Side-chain replacements in a minibinder directed at a fungal dUTPase

The target was deoxyuridine 5'-triphosphate nucleotidohydrolase (dUTPase) from Dikarya, an enzyme that hydrolyzes dUTP. The site was a surface of strands and adjoining loops, approached by an 84-residue minibinder. All structures and outcomes were computed rather than measured, with changes in binding reflecting how favorably each variant's interface was predicted.

Target sequence: MQVKLLSEIATIPTLGSEFAAGMDLYSAEHKVIPAGGRALVDLKISVAIPKGHYGRVAPRSGLATKHGIQTGAGVIDADYRGPVMVLLFNHSETDFQVNPKDRIAQLILERISVPRLRQVETLDETVRGEGGFGSTGGFGNGHEQALAKKQKLENGDSKVTAAAAAA

Starting binder sequence: MEPREISLEERERAKEAVKEKYGPKNNFLMNGLGEYIFLVNSKEATLYLALPDENGDYDVEEFKLKSEDASGDEILDIVLSKVQ

Modelled complex:
Amino acid sequence: MQVKLLSEIATIPTLGSEFAAGMDLYSAEHKVIPAGGRALVDLKISVAIPKGHYGRVAPRSGLATKHGIQTGAGVIDADYRGPVMVLLFNHSETDFQVNPKDRIAQLILERISVPRLRQVETLDETVRGEGGFGSTGGFGNGHEQALAKKQKLENGDSKVTAAAAAA
Amino acid sequence: MEPREISLEERERAKEAVKEKYGPKNNFLMNGLGEYIFLVNSKEATLYLALPDENGDYDVEEFKLKSEDASGDEILDIVLSKVQ
């Protein structure tokens, strides 16, 4: 992911640890969030999110539990090149001070799967082996070879596209 | 009015509603606030405010920002002035 700093006071996103799910996002401005109020805080960075992904702005647990600050779950499209901003809401009874270099959210890149759909009349069976041999006890008198051929074609080459994972 | 998550469906429907009313648009930063979704295109210096209608589609209004460098305060001031 490419990152451009739009100001000298901006900070490139960082992984908090090897096992962090997201990258820490840093404020690039001084802002007071009034008690019971909200603010849209500029990070003064622009990002080039890889195609097939989008950026999700996720909260940091410490802000919620210690300070009563809710992070808005913003969405950054892969073609967005404007400044990244974070919506914050202050649920507490005291004003909250944001300073440059404060970690106010995290960025998670989420992969989007867009599968090709193929309409079918029947779904493929998940398990083969139960009565899969027509040599004994099968109920198919084989009423028509056309039906048997359709069954074999259904099991044939690449007509069935693997289902993609849902997003 | 509080921030909220926007679902993938809400995101796509809001973007489609913008396109239907104002022509092809892209390059969005999006946030949910109460029932509203606001979409920012900094390059075009525009802000879109989307409100769900009775049919699950979105009524969208376009607002001009002062410049491509519009502040978060300007954006949020516009959003809050229209939803209050």

Initially, the binder's first strand and the loop before it lay along target V75 to D79, with main-chain hydrogen bonds from binder M30 to target V75 and from binder F28 to target D77. The binder's second helix covered target R38 to L40, and its N-terminal loop reached target F89. Each round was compared with the working design, the best so far. Residues below belong to the binder unless assigned to the target.

Round 1 made the replacements M30->K and I75->V. M30 had packed against target V75, and I75 against target L40 and M85. In summary, the pair was a large predicted setback. K30 kept the main-chain bond and formed a salt bridge with target D77, but no longer packed on target V75, while the shorter valine lost target M85. The new charge pair probably could not repay the lost hydrophobic contact.

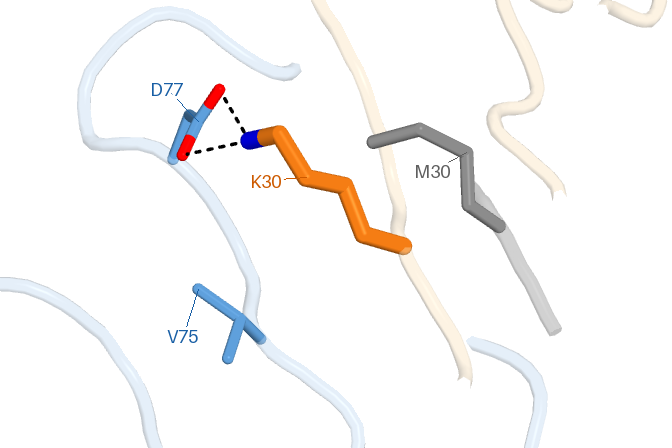
M30->K beside target V75 and D77, with the old side chain gray, the new one orange and target residues blue. In every panel, a dashed line is a polar contact in that particular model; the text follows the consensus of the predictions, so the two can differ.

Round 2 combined R4->K, L29->F, F38->I and L76->Y. L29 had packed on target I76, Y80 and M85, and L76 on target R38 to L40 and L87; R4 and F38 only grazed the target. The main finding was that the set greatly weakened the predicted interaction. The variant could not be placed reliably, so the cause remained unresolved.

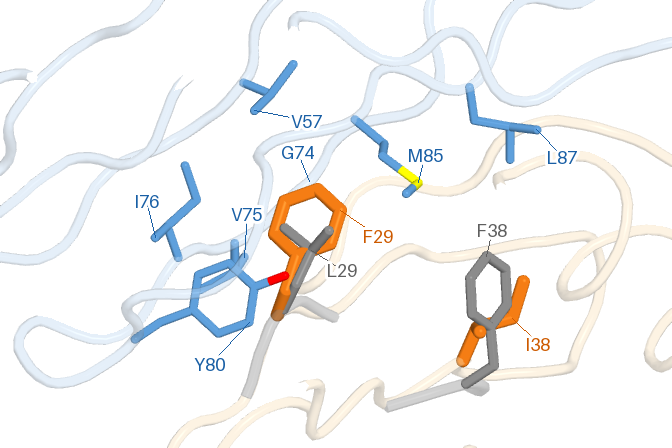
L29->F and F38->I near target I76, Y80, M85 and L87.

Round 3 paired N27->D, at a loop residue hydrogen-bonded to the backbone of target D79, with L29->Y, at the leucine against target I76, Y80 and M85. Taken together, they appeared neutral for predicted binding. Y29 retained that packing and added a hydrogen bond to the backbone of target M85, whereas D27 lost its bond to target D79. Gain and loss may have cancelled, and the starting design was kept.

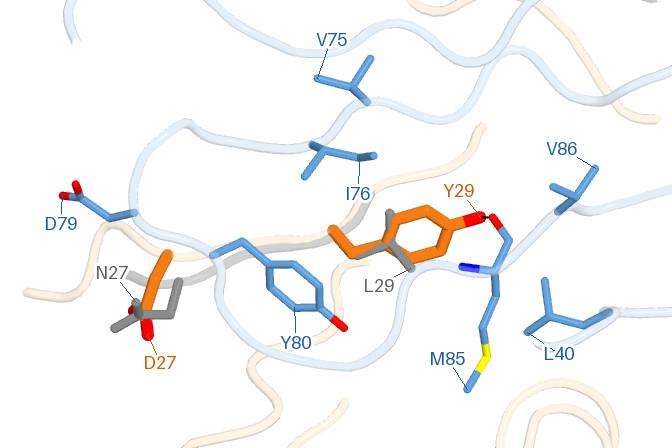
L29->Y and N27->D near target I76, D79, Y80 and M85.

Round 4 combined P3->F, L29->Y, N31->D and G72->S. P3 had a backbone hydrogen bond with target Q70 and packed on target G72, L87 and F89. L29 lay against target I76, Y80 and M85, N31 touched target L87, and G72 made little contact. Overall, this was a predicted improvement, and all four replacements entered the working design. F3 packed on target Q70, G72, A73 and F89, and Y29 on target Y80 and M85. D31 hydrogen-bonded to the backbone of target A73 and G74, and S72 to target E29, K31 and the backbone of L40. Short polar side chains plausibly satisfied exposed polar groups without crowding them, although no replacement could be credited separately.

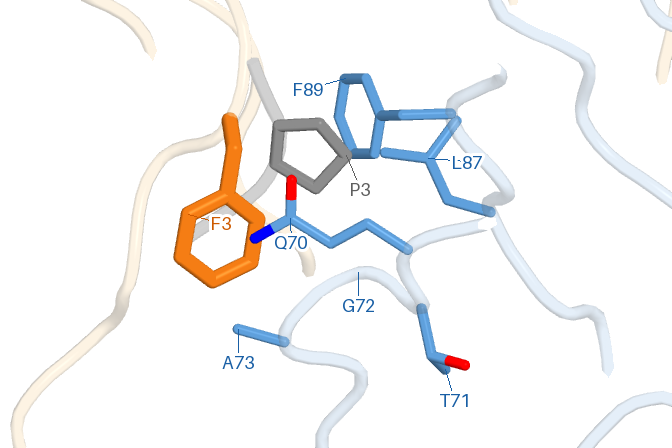
P3->F near target Q70, G72, A73 and F89.

Round 5 introduced F3->I and N27->Q, where the old residues had contacted the target F89 patch and target D79, respectively. The notable result was a much weaker predicted interaction. Q27 preserved the asparagine's contacts and I3 reached target L87 and L88, but L33 lost target F89 and D31 stopped packing on target A73. A branched side chain may have seated this region less well than a flat ring.

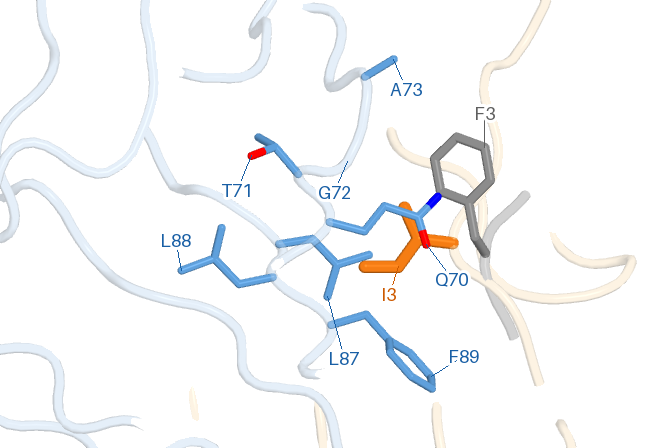
F3->I near target Q70, L87, L88 and F89.

Round 6 tested F28->Y and L80->F. F28 had paired through its main chain with target D77, and L80 had packed on target R38. Jointly, they appeared to disfavor predicted binding strongly. Both interactions persisted, so the contacts did not explain the decline.

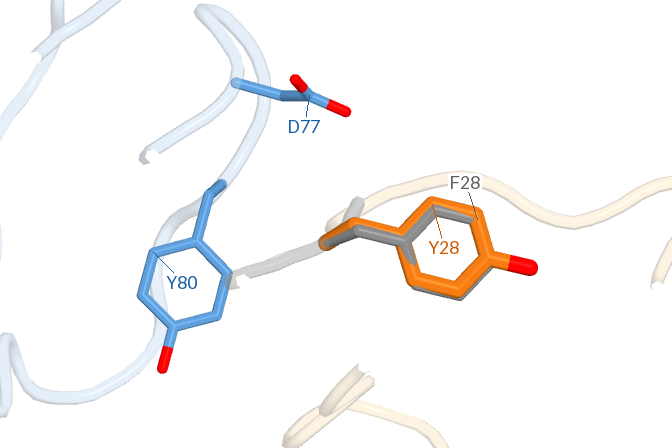
F28->Y beside target D77 and Y80.

Round 7 combined F3->L, D31->E, F38->K and D73->N. F3 had packed on target F89 and its neighbors, D31 had bonded to target A73 and G74, F38 had brushed target L87, and D73 had formed a salt bridge with target K31. The set amounted to a major predicted setback, with no dependable binding mode. Neutralizing D73 or putting charge in place of the hydrophobic F38 could each have contributed.

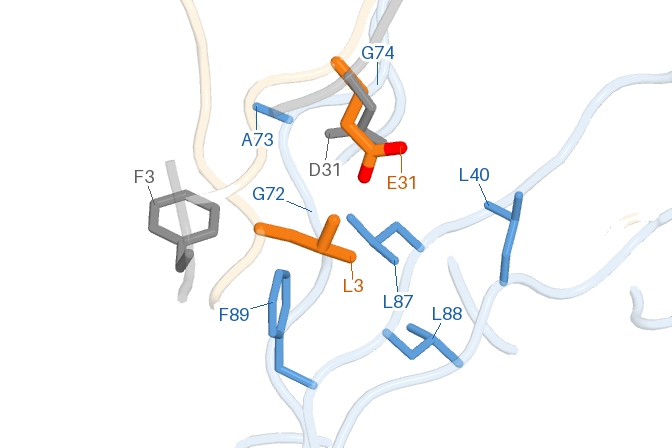
D31->E and F3->L, overlaid on the working design's pose, near target A73, G74 and F89.

Round 8 made I6->M and L76->T. I6 had lightly touched target A73, while L76 rested on target R38, A39 and L40. The key point was a sharply weakened predicted interaction. M6 reached target V75, and T76 hydrogen-bonded to the backbone of target L40, but of the leucine's packing partners only target A39 remained. Threonine was probably too small and polar to cover this surface.

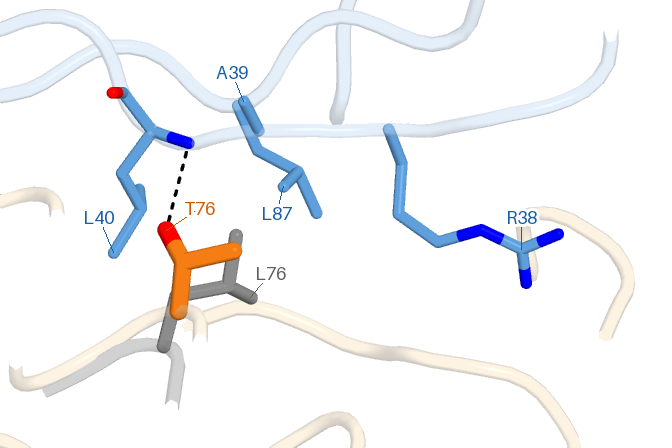
L76->T near target R38, A39 and L40.

Round 9 paired F28->Y with D31->Q, at the residues bonded to target D77 and to target A73 and G74, respectively. Considered as a pair, they appeared highly unfavorable for predicted binding. The hydrogen bonds survived, although Q31 no longer packed on target A73 and G74. Glutamine may have been too long for a close fit, but F28->Y, shared with round 6, was also suspect.

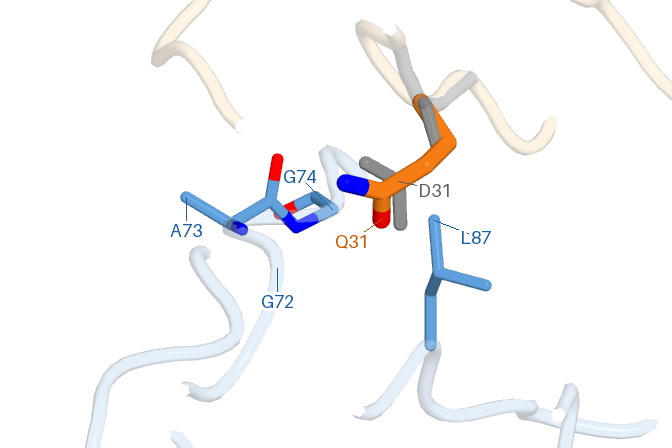
D31->Q near target G72, A73, G74 and L87.

Round 10 introduced V40->K and S72->E. V40 had been marginally in contact with target Y80, while S72 bonded to target E29, K31 and L40. In sum, the prediction was a severe setback, and the binder's position became uncertain. Glutamate may have crowded the serine's site and repelled target E29, though the added lysine could also have been responsible.

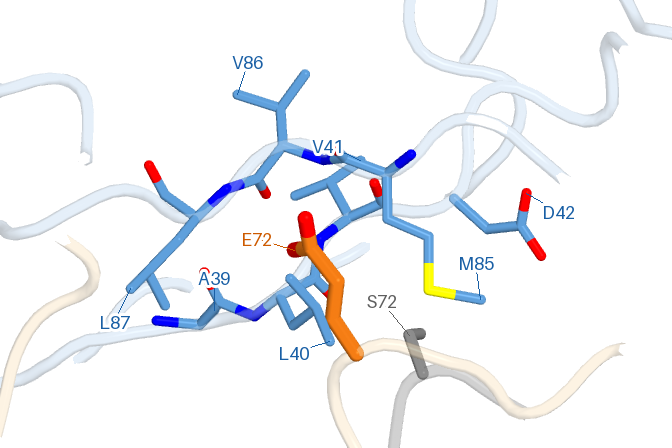
S72->E, overlaid on the working design's pose, near target L40, D42 and M85.

Round 11 tested D31->N, at the aspartate bonded to target A73 and G74, with L33->D, at the leucine packed on target F89. The essential result was a greatly weakened predicted interaction, without a reliable complex. Because the starting design had accommodated N31, placing a charge against the target's aromatic ring seemed the likelier cause.

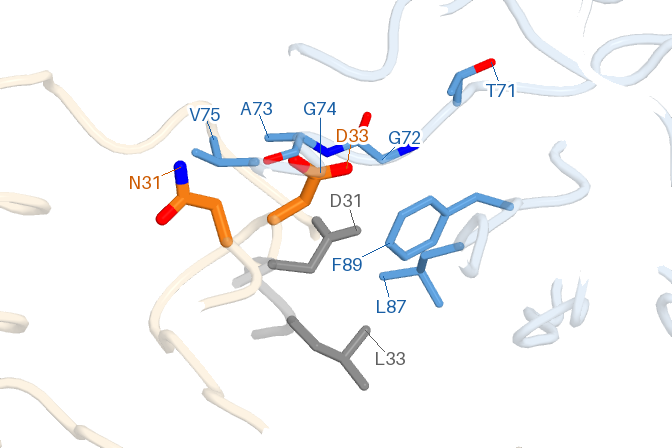
D31->N and L33->D, overlaid on the working design's pose, near target A73, G74 and F89.

Round 12 combined N27->Y and Y29->F. N27 had bonded to target D79, and Y29 had packed on target Y80 and M85. Together they appeared to disfavor predicted binding markedly, and no trustworthy arrangement emerged. Either the added bulk at position 27 or the missing hydroxyl at position 29 might have mattered.

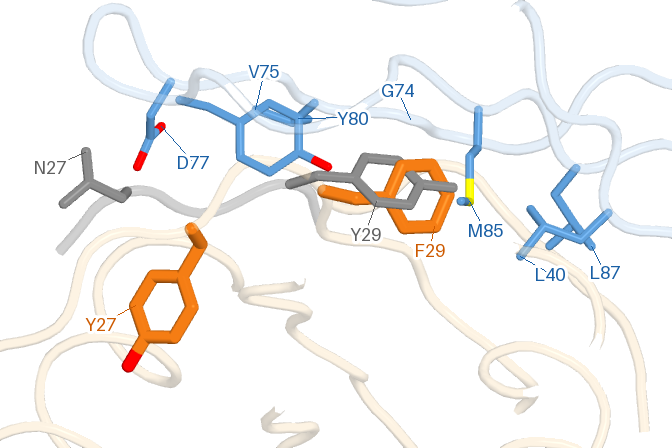
Y29->F and N27->Y, overlaid on the working design's pose, near target D77, Y80 and M85.

Round 13 made Y29->W and Y58->F. Y29 had rested on target Y80 and M85, while Y58 had no consistent target contact. In summary, this was a predicted improvement, and both replacements were carried forward. W29 extended the packing to target L40, and R11 gained a salt bridge with target D77. The larger indole probably filled the hydrophobic patch better, although an indirect effect of F58, still away from the target, was not excluded.

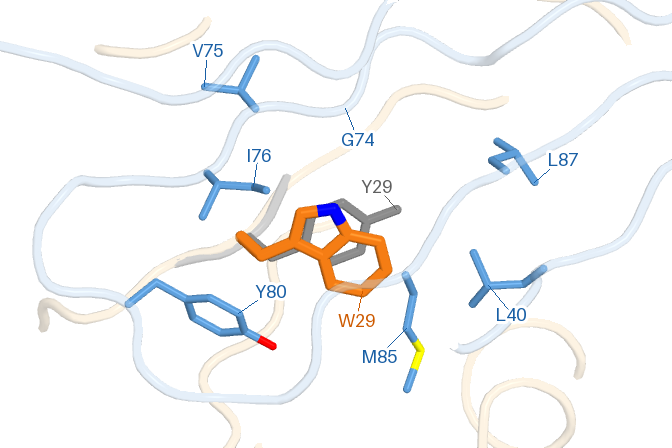
Y29->W near target L40, Y80 and M85.

Round 14 paired R11->L with D31->L. R11 had packed on target Y54 and V75 and bridged to target D77; D31 had fitted against target G72 to G74 and L87. The chief finding was a far weaker predicted interaction. L11 retained only target V75, and L31 only target L87. Leucine could supply neither the salt bridge nor the hydrogen bonds, which likely explained the loss.

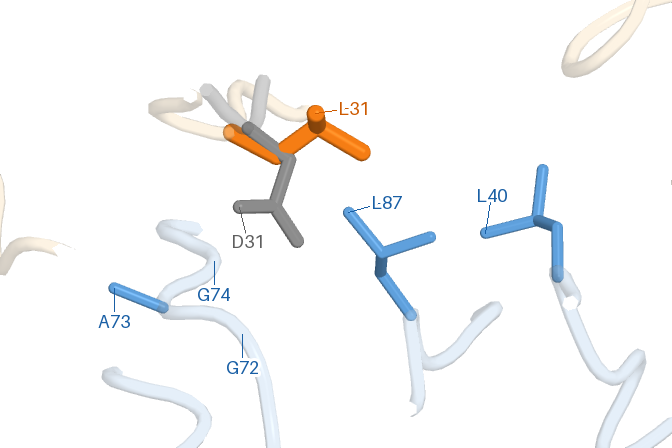
D31->L near target A73, G74 and L87.

Round 15 introduced M1->F and E5->D. M1 had no stable target contact, and E5 only skimmed target A73. Taken together, they appeared to leave predicted binding about the same, and neither was retained. F1 and D5 remained equally peripheral, which probably accounted for the tolerance.

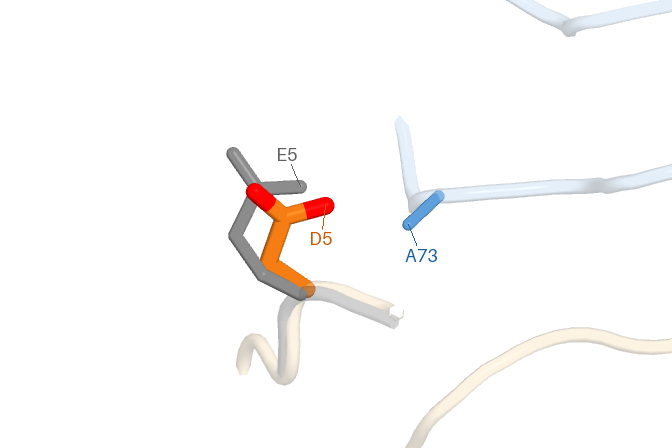
E5->D beside target A73.

Round 16 combined E5->F, W29->Y, D31->F and D73->E. E5 had grazed target A73, W29 had covered target L40, Y80 and M85, D31 had bonded to target A73 and G74, and D73 had paired with target K31. The net result was a large predicted setback, with no well-defined complex. Tyrosine had been accommodated earlier, so a more plausible cause was F31, which was bulky and lacked side-chain hydrogen-bonding groups.

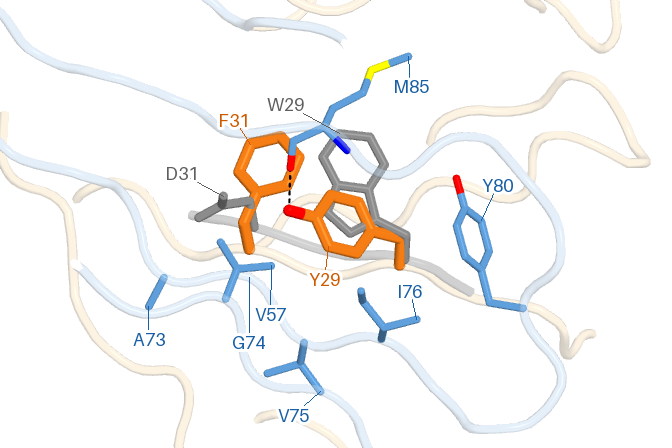
W29->Y and D31->F near target A73, G74, Y80 and M85.

The best design overall came from round 13 and differed from the start by P3->F, L29->W, N31->D, Y58->F and G72->S. Its interface was predicted with confidence and was far more favorable than the original.

Final binder sequence: MEFREISLEERERAKEAVKEKYGPKNNFWMDGLGEYIFLVNSKEATLYLALPDENGDFDVEEFKLKSEDASSDEILDIVLSKVQ

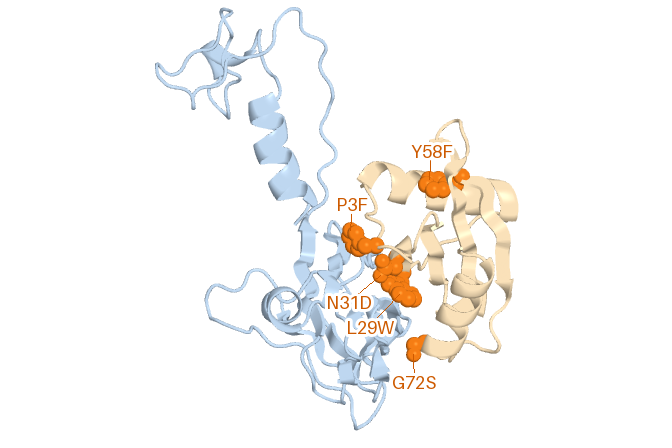
The final complex, with the target pale blue, the binder pale orange and side chains differing from the start shown as orange spheres.

Because replacements were always made in groups, individual preferences remained inferences. The predictions favored main-chain pairing of F28 and M30 with target D77 and V75, supported by hydrophobic packing: tryptophan at position 29 and I75 over target L40 and M85, M30 on target V75, L76 across target R38 to L40, and F3 and L33 at target F89. They also favored short polar side chains, namely aspartate at position 31 against the backbone of target A73 and G74, serine at 72 near target E29 and K31, and N27 at target D79. Salt bridges joined R11 and K15 to target D77, and D73 to target K31. The predictions argued against charge at positions 30 and 33, smaller side chains at 75 and 76, longer or bulkier ones at 27, 31 and 72, and tyrosine at 28.